A binder for the copper(I)-binding protein of Jannaschia must fit a chemically mixed site, where greasy, flexible methionines lie among histidines and charged side chains, flanked by an exposed strand and a proline-rich loop. Covering such a surface displaces water from polar and nonpolar groups alike.

Target sequence: MFRTAIVTLFAAFAAFPATADMKALGDIHIEGPMLRATPPNAPVAGGFVTIVNHGETDDTLVSASIEGPLAERVELHEMTMNEGVMTMSEVAGGIAIPAGETVILAPGGLHLMLMGLTEPLTAGDTHLVTLTFAEAGDVTIGFPVLTLGEIRAKAAEDATMDHSGEGHGDGGHMKHGN

Starting minibinder, 72 residues: ELRLRFPKRDIDVELIKEGDRVRLKEKRSDLTEEQLEIIAGYYIVMMGVPDDEEAEEREYERVLASLRRAVQ

Computed backbone of the complex, before any changes:
């Protein structure tokens, strides 16, 4: 192997490796966390996130919590649509995160629900949420508060990025010399 | 139609949405004010409202007022 120093001038533009909205806990990657802004008196709020299990072991998101007095608790919920009836219900037993899979918590599907809010969620703020996985343990990550329009814009942005680069959250560094 | 099923909170209701109006499908004098607030909050969070804070607050209050009529 020897190609030692062939030249590295490339490095002058090493990309920043991580985005602020991605975090890893072992093989579990947490991407795109968001809370939806609320009207002033609403007692609940929705939360969304993408969870990628890069490992070989199945895991389960068993619970979530939020720091401080902002909400009494966080619950795991699911929305389904069947023959014109939209049903929302609590998910018992946690959300499965199978080995090698990506699980998306998003409007219209699985999501976090903050219960018992003590104040509204305002776009531009960030709140710490702890996600607890049965195998991987706990991870705490900042969930920025976004409006619905901002959430939709972010979803559209993700679709156009397409990531032909196959599944990295860009890590910022691709040493492909070849 | 929207159905909320939260047995641990004694919330098991169906909402009917007709255009821009929403109401409980049936009279539910068993629901507390706190439960009605939760139901209205879920509706606003999940049904999407204009990205205008004043309009969003007005819609929450309008939905809550409609739900209150089913308790009387």
């Amino acid at each position: 192997m020897f190609r030692t120093a062939i030249v590295t001038l490339f490095a002058a533009f090493a990309a920043f490796p991580a985005t602020a909205d991605m975090k890893a806990l072992g093989d579990i990657h947490i991407e795109g966390p968001m809370l939806r802004a609320t009207p002033p008196n609403a007692p609940v709020a929705g939360g969304f996130v993408t969870i990628v299990n890069h490992g070989e072991t199945d895991d389960t998101l068993v619970s979530a919590s939020i720091e401080g007095p902002l909400a009494e608790r966080v619950e795991l919920h699911e929305m389904t649509m069947n023959e014109g009836v939209m049903t929302m219900s609590e998910v018992a037993g946690g959300i499965a995160i199978p080995a090698g899979e990506t699980v998306i918590l998003a409007p219209g599907g699985l999501h976090l629900m903050l219960m018992g809010l003590t104040e509204p969620l305002t776009a531009g703020d960030t709140h710490l949420v702890t996600l607890t996985f049965a195998e991987a343990g706990d991870v705490t990550i900042g969930f920025p508060v976004l409006t619905l329009g901002e959430i939709r814009a972010k979803a559209a942005e993700d679709a156009t990025m397409d990531h032909s680069g196959e599944g990295h959250g860009d890590g910022g560094h691709m040493k492909h010399g070849n | 139609e929207l159905r909320l099923r939260f047995p641990k909170r004694d919330i098991d209701v169906e909402l009917i949405k007709e255009g821009d109006r929403v109401r409980l499908k049936e009279k539910r004098s068993d629901l507390t004010e706190e439960q009605l607030e939760i139901i209205a909050g879920y509706y606003i969070v999940m049904m999407g409202v204009p990205d205008d804070e004043e309009a969003e607050e007005r819609e929450y209050e309008r939905v809550l007022a409609s739900l209150r009529r089913a308790v009387q």

All structures and outcomes were computed, not measured, with each effect inferred by comparing predicted interfaces. Each variant was built on, and compared with, the best design so far, called the template.

## Variant 1: positions 46 and 51

The sequence containing glutamate in place of Met46 and glutamine in place of Asp51 was predicted to bind more tightly. On the binder's first helix, Met46 had rested against target Met79, Met88 and His111. Glu46 kept the methionine contacts and hydrogen-bonded to His111 and the backbone of target Gly108. Binder loop residue 51 lost a marginal contact with target Gly149, while binder Leu2 and Pro50 reached target Met79 and Leu148, respectively. The hydrogen bonds offered a plausible explanation, but neither swap was tested alone. Both were carried forward.

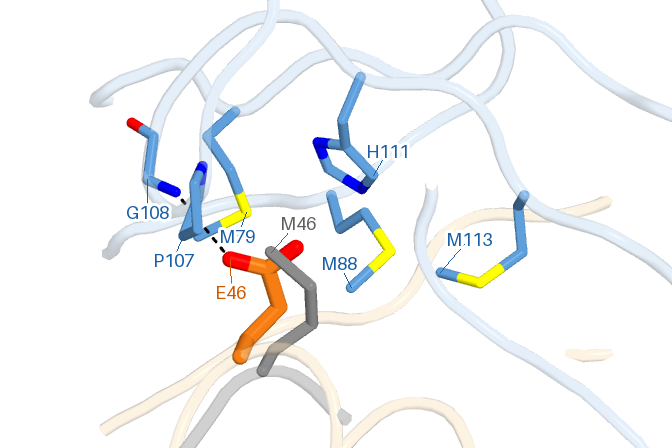
Glutamate (orange) in place of Met46 (gray), with target residues including Met79, Met88, Gly108 and His111 in blue. These views use one predicted model apiece and draw its polar contacts as dashes; the discussion ignores those that don't recur across predictions.

## Variant 2: position 42

According to the prediction, the variant with phenylalanine in place of Tyr42 bound better than the template. Either ring, projecting from the first helix, nestled among target Val44, His77, Met88, Met113 and Met115. The unchanged contacts did not explain the gain, but removing the hydroxyl may have avoided the cost of burying a polar group in largely nonpolar surroundings. Phe42 joined the template.

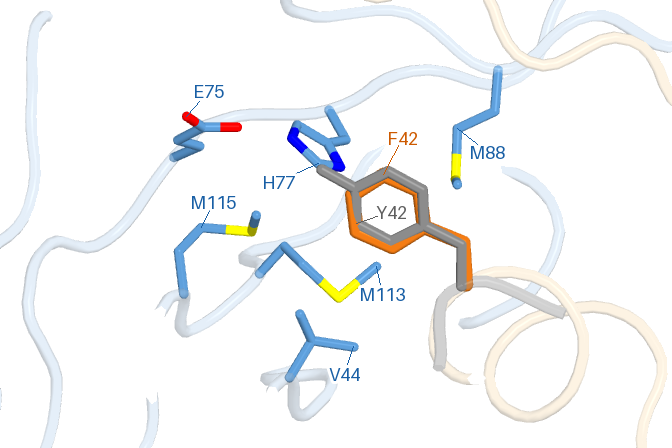
Phenylalanine in place of Tyr42, with target Val44, His77, Met88, Met113 and Met115.

## Variant 3: positions 42 and 46

For valine in place of Phe42 with threonine in place of Glu46, the prediction was a large loss in affinity. Val42 still touched target Met88 and Met113 but no longer Val44, His77 or Met115. Thr46 retained only target Met88, forfeiting the hydrogen bonds. Both short, branched side chains probably lacked reach, although their effects could not be separated. Neither was kept.

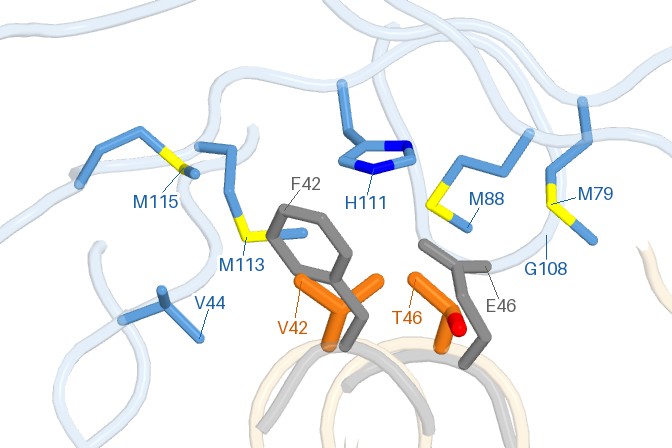
Valine in place of Phe42 and threonine in place of Glu46, with target Val44, Met88, His111 and Met113.

## Variant 4: position 50

The sequence containing alanine in place of Pro50 was modelled as binding more tightly. The loop proline had leaned on target Leu148, whereas alanine only grazed it and target Arg36. Neighbouring binder Gln51, however, now lay against target Gly149 and formed backbone hydrogen bonds with it and with target Thr147. Removing proline's ring constraint may have let the loop settle onto the target. Although binder Tyr60 lost contact with target Pro43, Ala50 was carried forward.

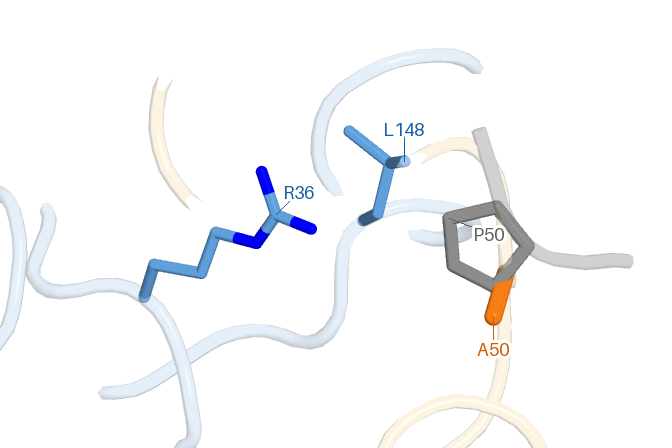
Alanine in place of Pro50, with target Arg36 and Leu148.

## Variant 5: position 7

The variant with serine in place of Pro7 was predicted to bind much like the template. Proline, in a loop, had made no consistent contact; serine, which has a backbone NH, formed a main-chain hydrogen bond with target Met88. Binder Arg5 gained a similar bond to target Met86, but binder Arg3 lost its bond to Met88. The strand pairing seemed merely rearranged, and Pro7 stayed.

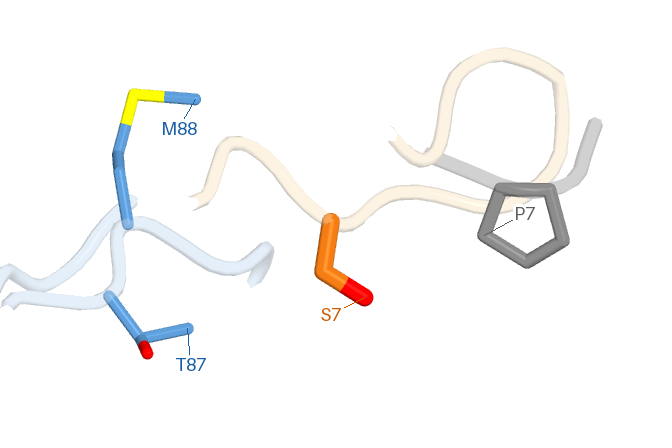
Serine in place of Pro7, with the old binder overlaid on the new pose beside target Thr87 and Met88.

## Variant 6: positions 3 and 51

Tryptophan in place of Arg3 together with valine in place of Gln51 made no real difference to predicted affinity. On the first strand, Trp3 preserved the backbone bonds to target Met86 and Met88 and the contact with Thr87. Val51 likewise preserved the interactions with target Thr147 and Gly149. Both positions apparently worked mainly through the backbone. The template was unchanged.

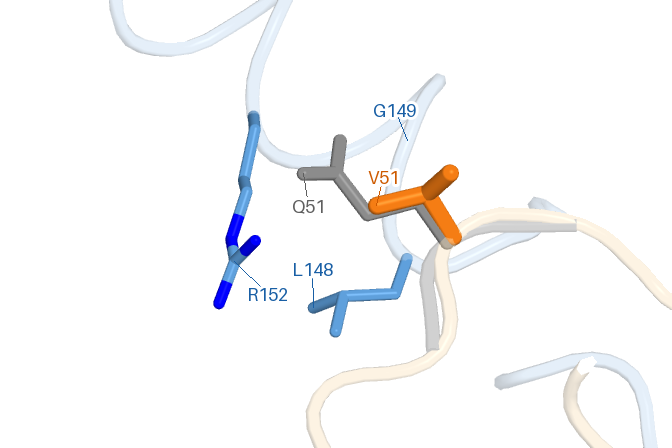
Valine in place of Gln51, with target Leu148, Gly149 and Arg152.

## Variant 7: position 3

The sequence containing lysine in place of Arg3 bound with essentially unchanged computed tightness. Lysine conserved the positive charge, the pairing with target Met86 and Met88, and the contact with Thr87. Binder Glu14 lost touch with target Val85 at no evident cost. Arg3 was retained.

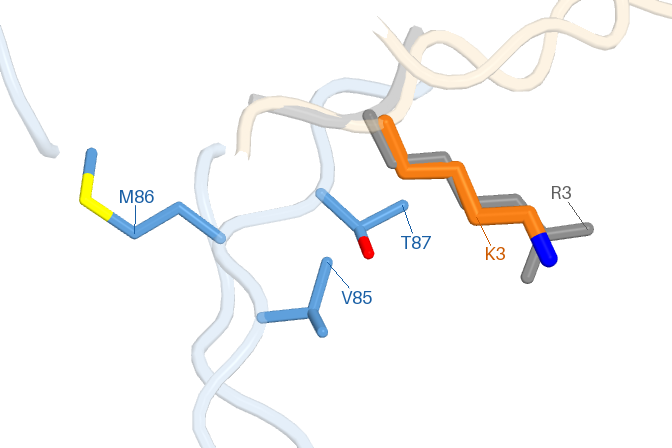
Lysine in place of Arg3, with target Val85, Met86 and Thr87.

## Variant 8: position 6

According to the prediction, the variant with arginine in place of Phe6 bound far worse than the template. From the first strand, the ring had lain against target His77, Met88, Ser89 and Glu90. Arginine found no stable partner, and the binder shifted, with its Val13 and Leu15 now pairing with target Met88 and Met86. The ring had probably helped hold the original strand alignment, which a flexible, charged side chain could not. The swap was discarded.

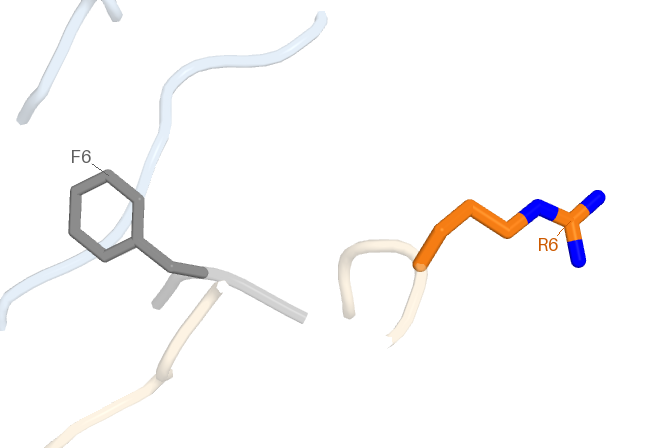
Arginine in place of Phe6, with the old binder overlaid on the new pose and no target residue near enough to draw.

## Variant 9: positions 6 and 46

For glutamine in place of Phe6 with arginine in place of Glu46, the expected result was a large loss in affinity. Gln6 kept none of the ring's contacts, and the binder again moved. Arg46 touched target Met79 and Gly108 but lacked glutamate's hydrogen bonds. Losing Phe6 may have sufficed, so the share due to the charge reversal remained unknown. Neither swap was adopted.

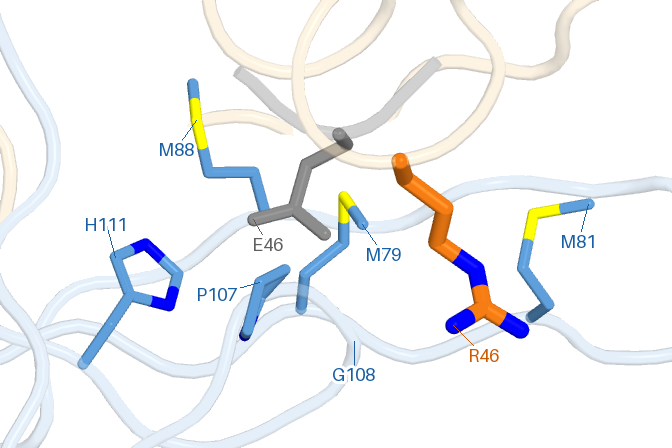
Arginine in place of Glu46, with target Met79, Met88, Gly108 and His111.

## Variant 10: position 53

The sequence containing arginine in place of Glu53 was predicted to bind about as tightly as before. On the second helix, glutamate had touched target Ala37 and hydrogen-bonded to the backbone of target Ala123. Arginine made no lasting contact, suggesting that those interactions contributed little. Glu53 remained.

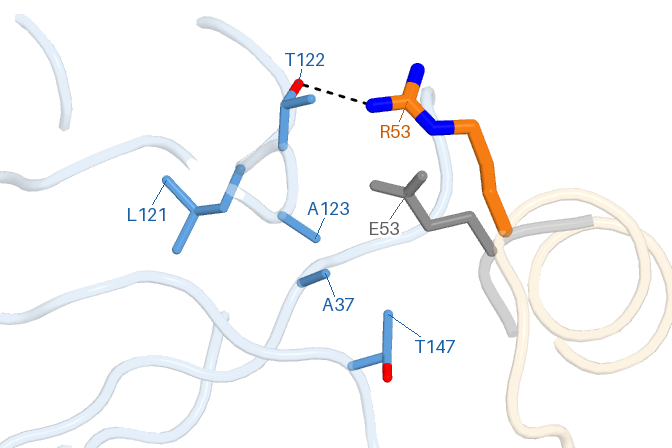
Arginine in place of Glu53, with target Ala37, Thr122 and Ala123.

## Variant 11: position 57

As modelled, the variant with arginine in place of Glu57 bound about as well as the template. This second-helix residue had touched target Pro40 and now also reached Pro39, while binder Tyr60 lost its packing against target Asn41. The uncharged prolines presumably had little preference for either charge. The swap was not kept.

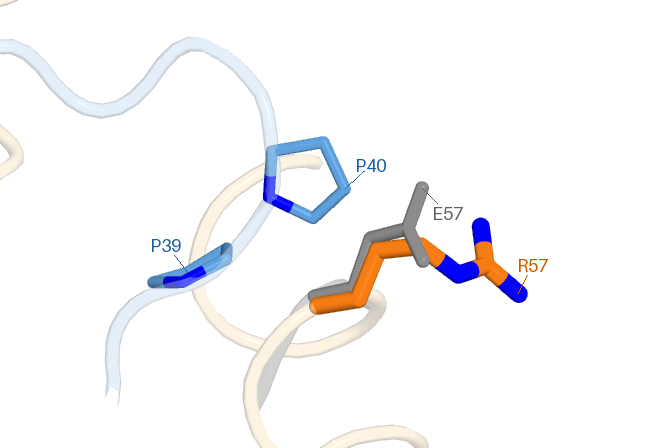
Arginine in place of Glu57, with target Pro39 and Pro40.

## Variant 12: position 9

Tyrosine in place of Arg9 brought no real change in computed affinity. The loop arginine had formed a salt bridge with target Glu75 and touched Met115, but sat near the like-charged target Arg73. Tyrosine contacted the same residues and hydrogen-bonded to Arg73 and Glu75. Binder Lys8 then took over both the salt bridge and the repulsion, perhaps leaving the electrostatic balance intact. Arg9 stayed.

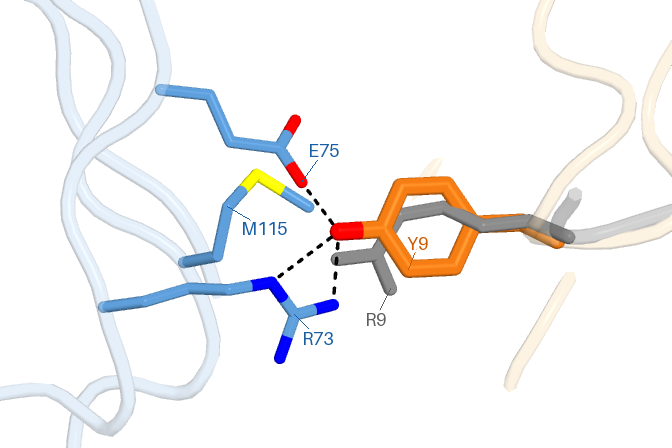
Tyrosine in place of Arg9, with target Arg73, Glu75 and Met115.

## Variant 13: position 4

The sequence containing methionine in place of Leu4 was predicted to bind with similar tightness. Both side chains met target Met88 from the first strand and, being nonpolar and comparable in size, probably covered it equally well. The template kept leucine.

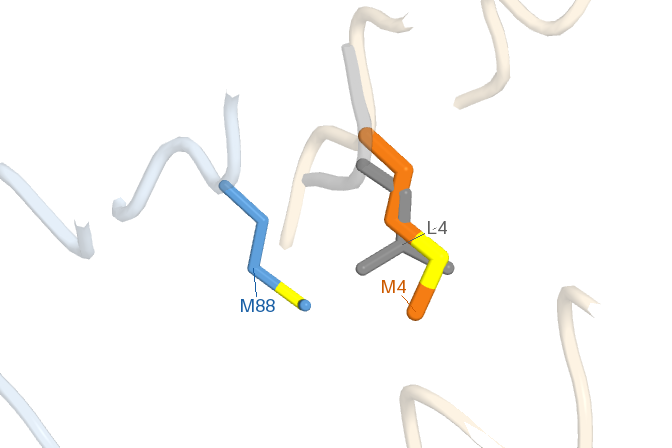
Methionine in place of Leu4, with target Met88.

## Variant 14: position 45

According to the prediction, the variant with isoleucine in place of Val45 bound much as the template did. This first-helix residue kept its backbone hydrogen bond to target Arg36 and its contact with Met113, while exchanging target Gly46 for Val44 and Ala45. The extra carbon seemed only to redistribute the packing, and the swap was dropped.

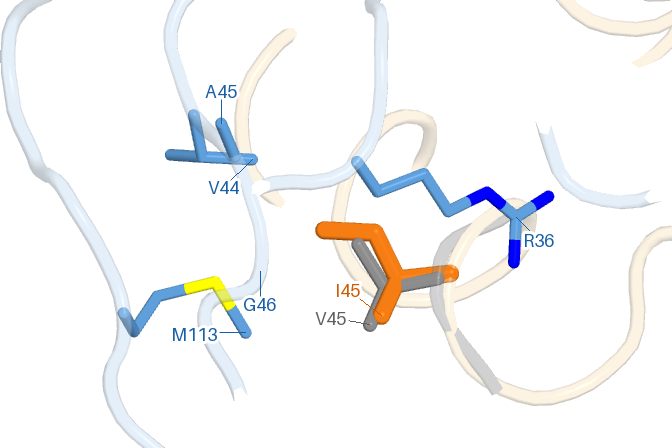
Isoleucine in place of Val45, with target Arg36, Val44, Ala45, Gly46 and Met113.

## Variant 15: position 37

For phenylalanine in place of Glu37, the prediction was no real difference in affinity. Either residue, on the first helix, touched only target Pro43. Aromatic rings can stack on proline, but this one found no further partner and offered no evident advantage. Glu37 was retained.

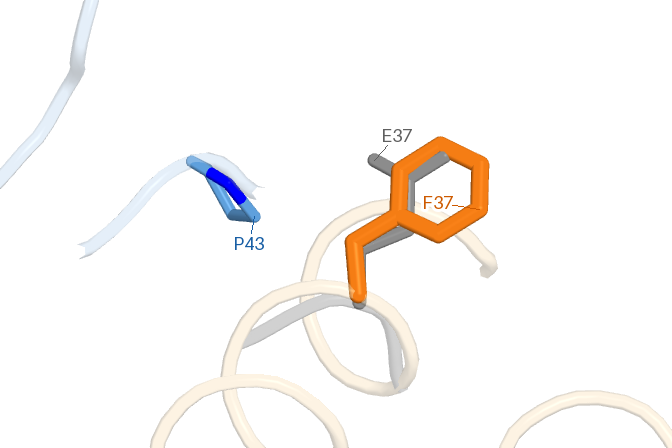
Phenylalanine in place of Glu37, with target Pro43.

## Variant 16: position 6

The sequence containing leucine in place of Phe6 was predicted to bind more loosely. Leucine merely brushed target His77 and lost the contacts with Met88, Ser89 and Glu90. The penalty was smaller than with arginine, suggesting that nonpolar character helped but could not replace the ring's reach and flat face. Phe6 stayed.

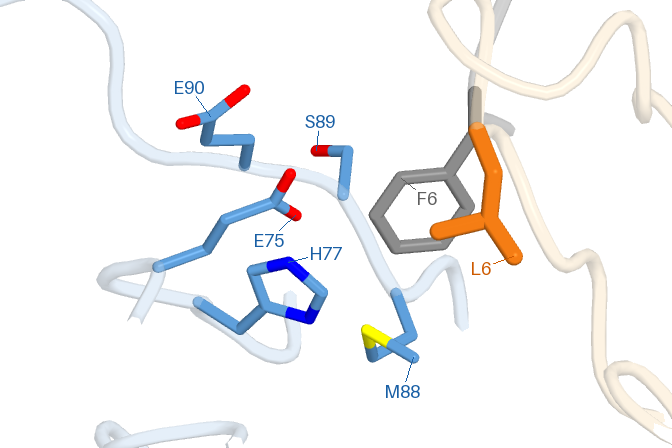
Leucine in place of Phe6, with target His77, Met88, Ser89 and Glu90.

## Variant 17: position 9

As computed, the variant with aspartate in place of Arg9 bound about the same as the template. Aspartate formed a salt bridge with target Arg73, approached the like-charged Glu75 and no longer touched Met115. Beside this oppositely charged pair, either sign apparently earned both attraction and repulsion. The swap was not adopted.

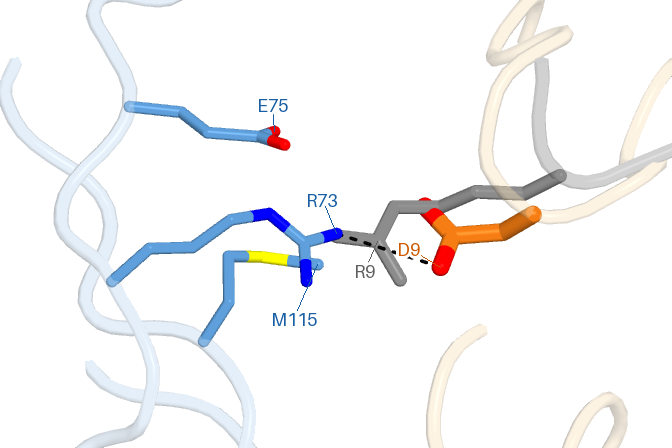
Aspartate in place of Arg9, with target Arg73, Glu75 and Met115.

## Final design and preferences of the site

The best design was variant 4, carrying Phe42, Glu46, Ala50 and Gln51. It was predicted to bind far better than the starting design, and its interface was modelled with confidence.

Final sequence: ELRLRFPKRDIDVELIKEGDRVRLKEKRSDLTEEQLEIIAGFYIVEMGVAQDEEAEEREYERVLASLRRAVQ

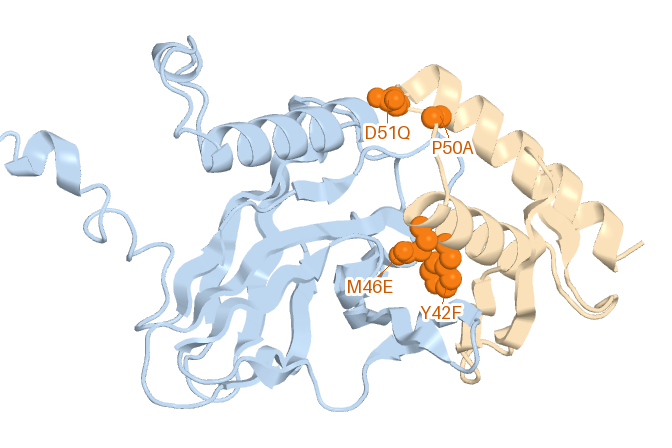
The final complex, with the target pale blue, the binder pale orange and side chains that differ from the start as orange spheres.

The predictions favored phenylalanine at binder positions 6 and 42, both against target His77 and Met88, with Phe42 also covering Val44, Met113 and Met115. At position 46 they favored glutamate, able to reach target His111 and Gly108, although this position was never changed alone. Backbone hydrogen bonds completed the interface: the binder's first strand paired with target Met86 and Met88, and with alanine at position 50, its loop met target Thr147 and Gly149.

Binder positions 3, 4, 7, 9, 37, 45, 51, 53 and 57 tolerated alternative side chains, but added bulk or reversed charge brought no predicted gain by itself. The predictions argued against a polar or smaller aliphatic residue at position 6, a ring hydroxyl at 42, shortening 42 and 46 together, and proline at 50.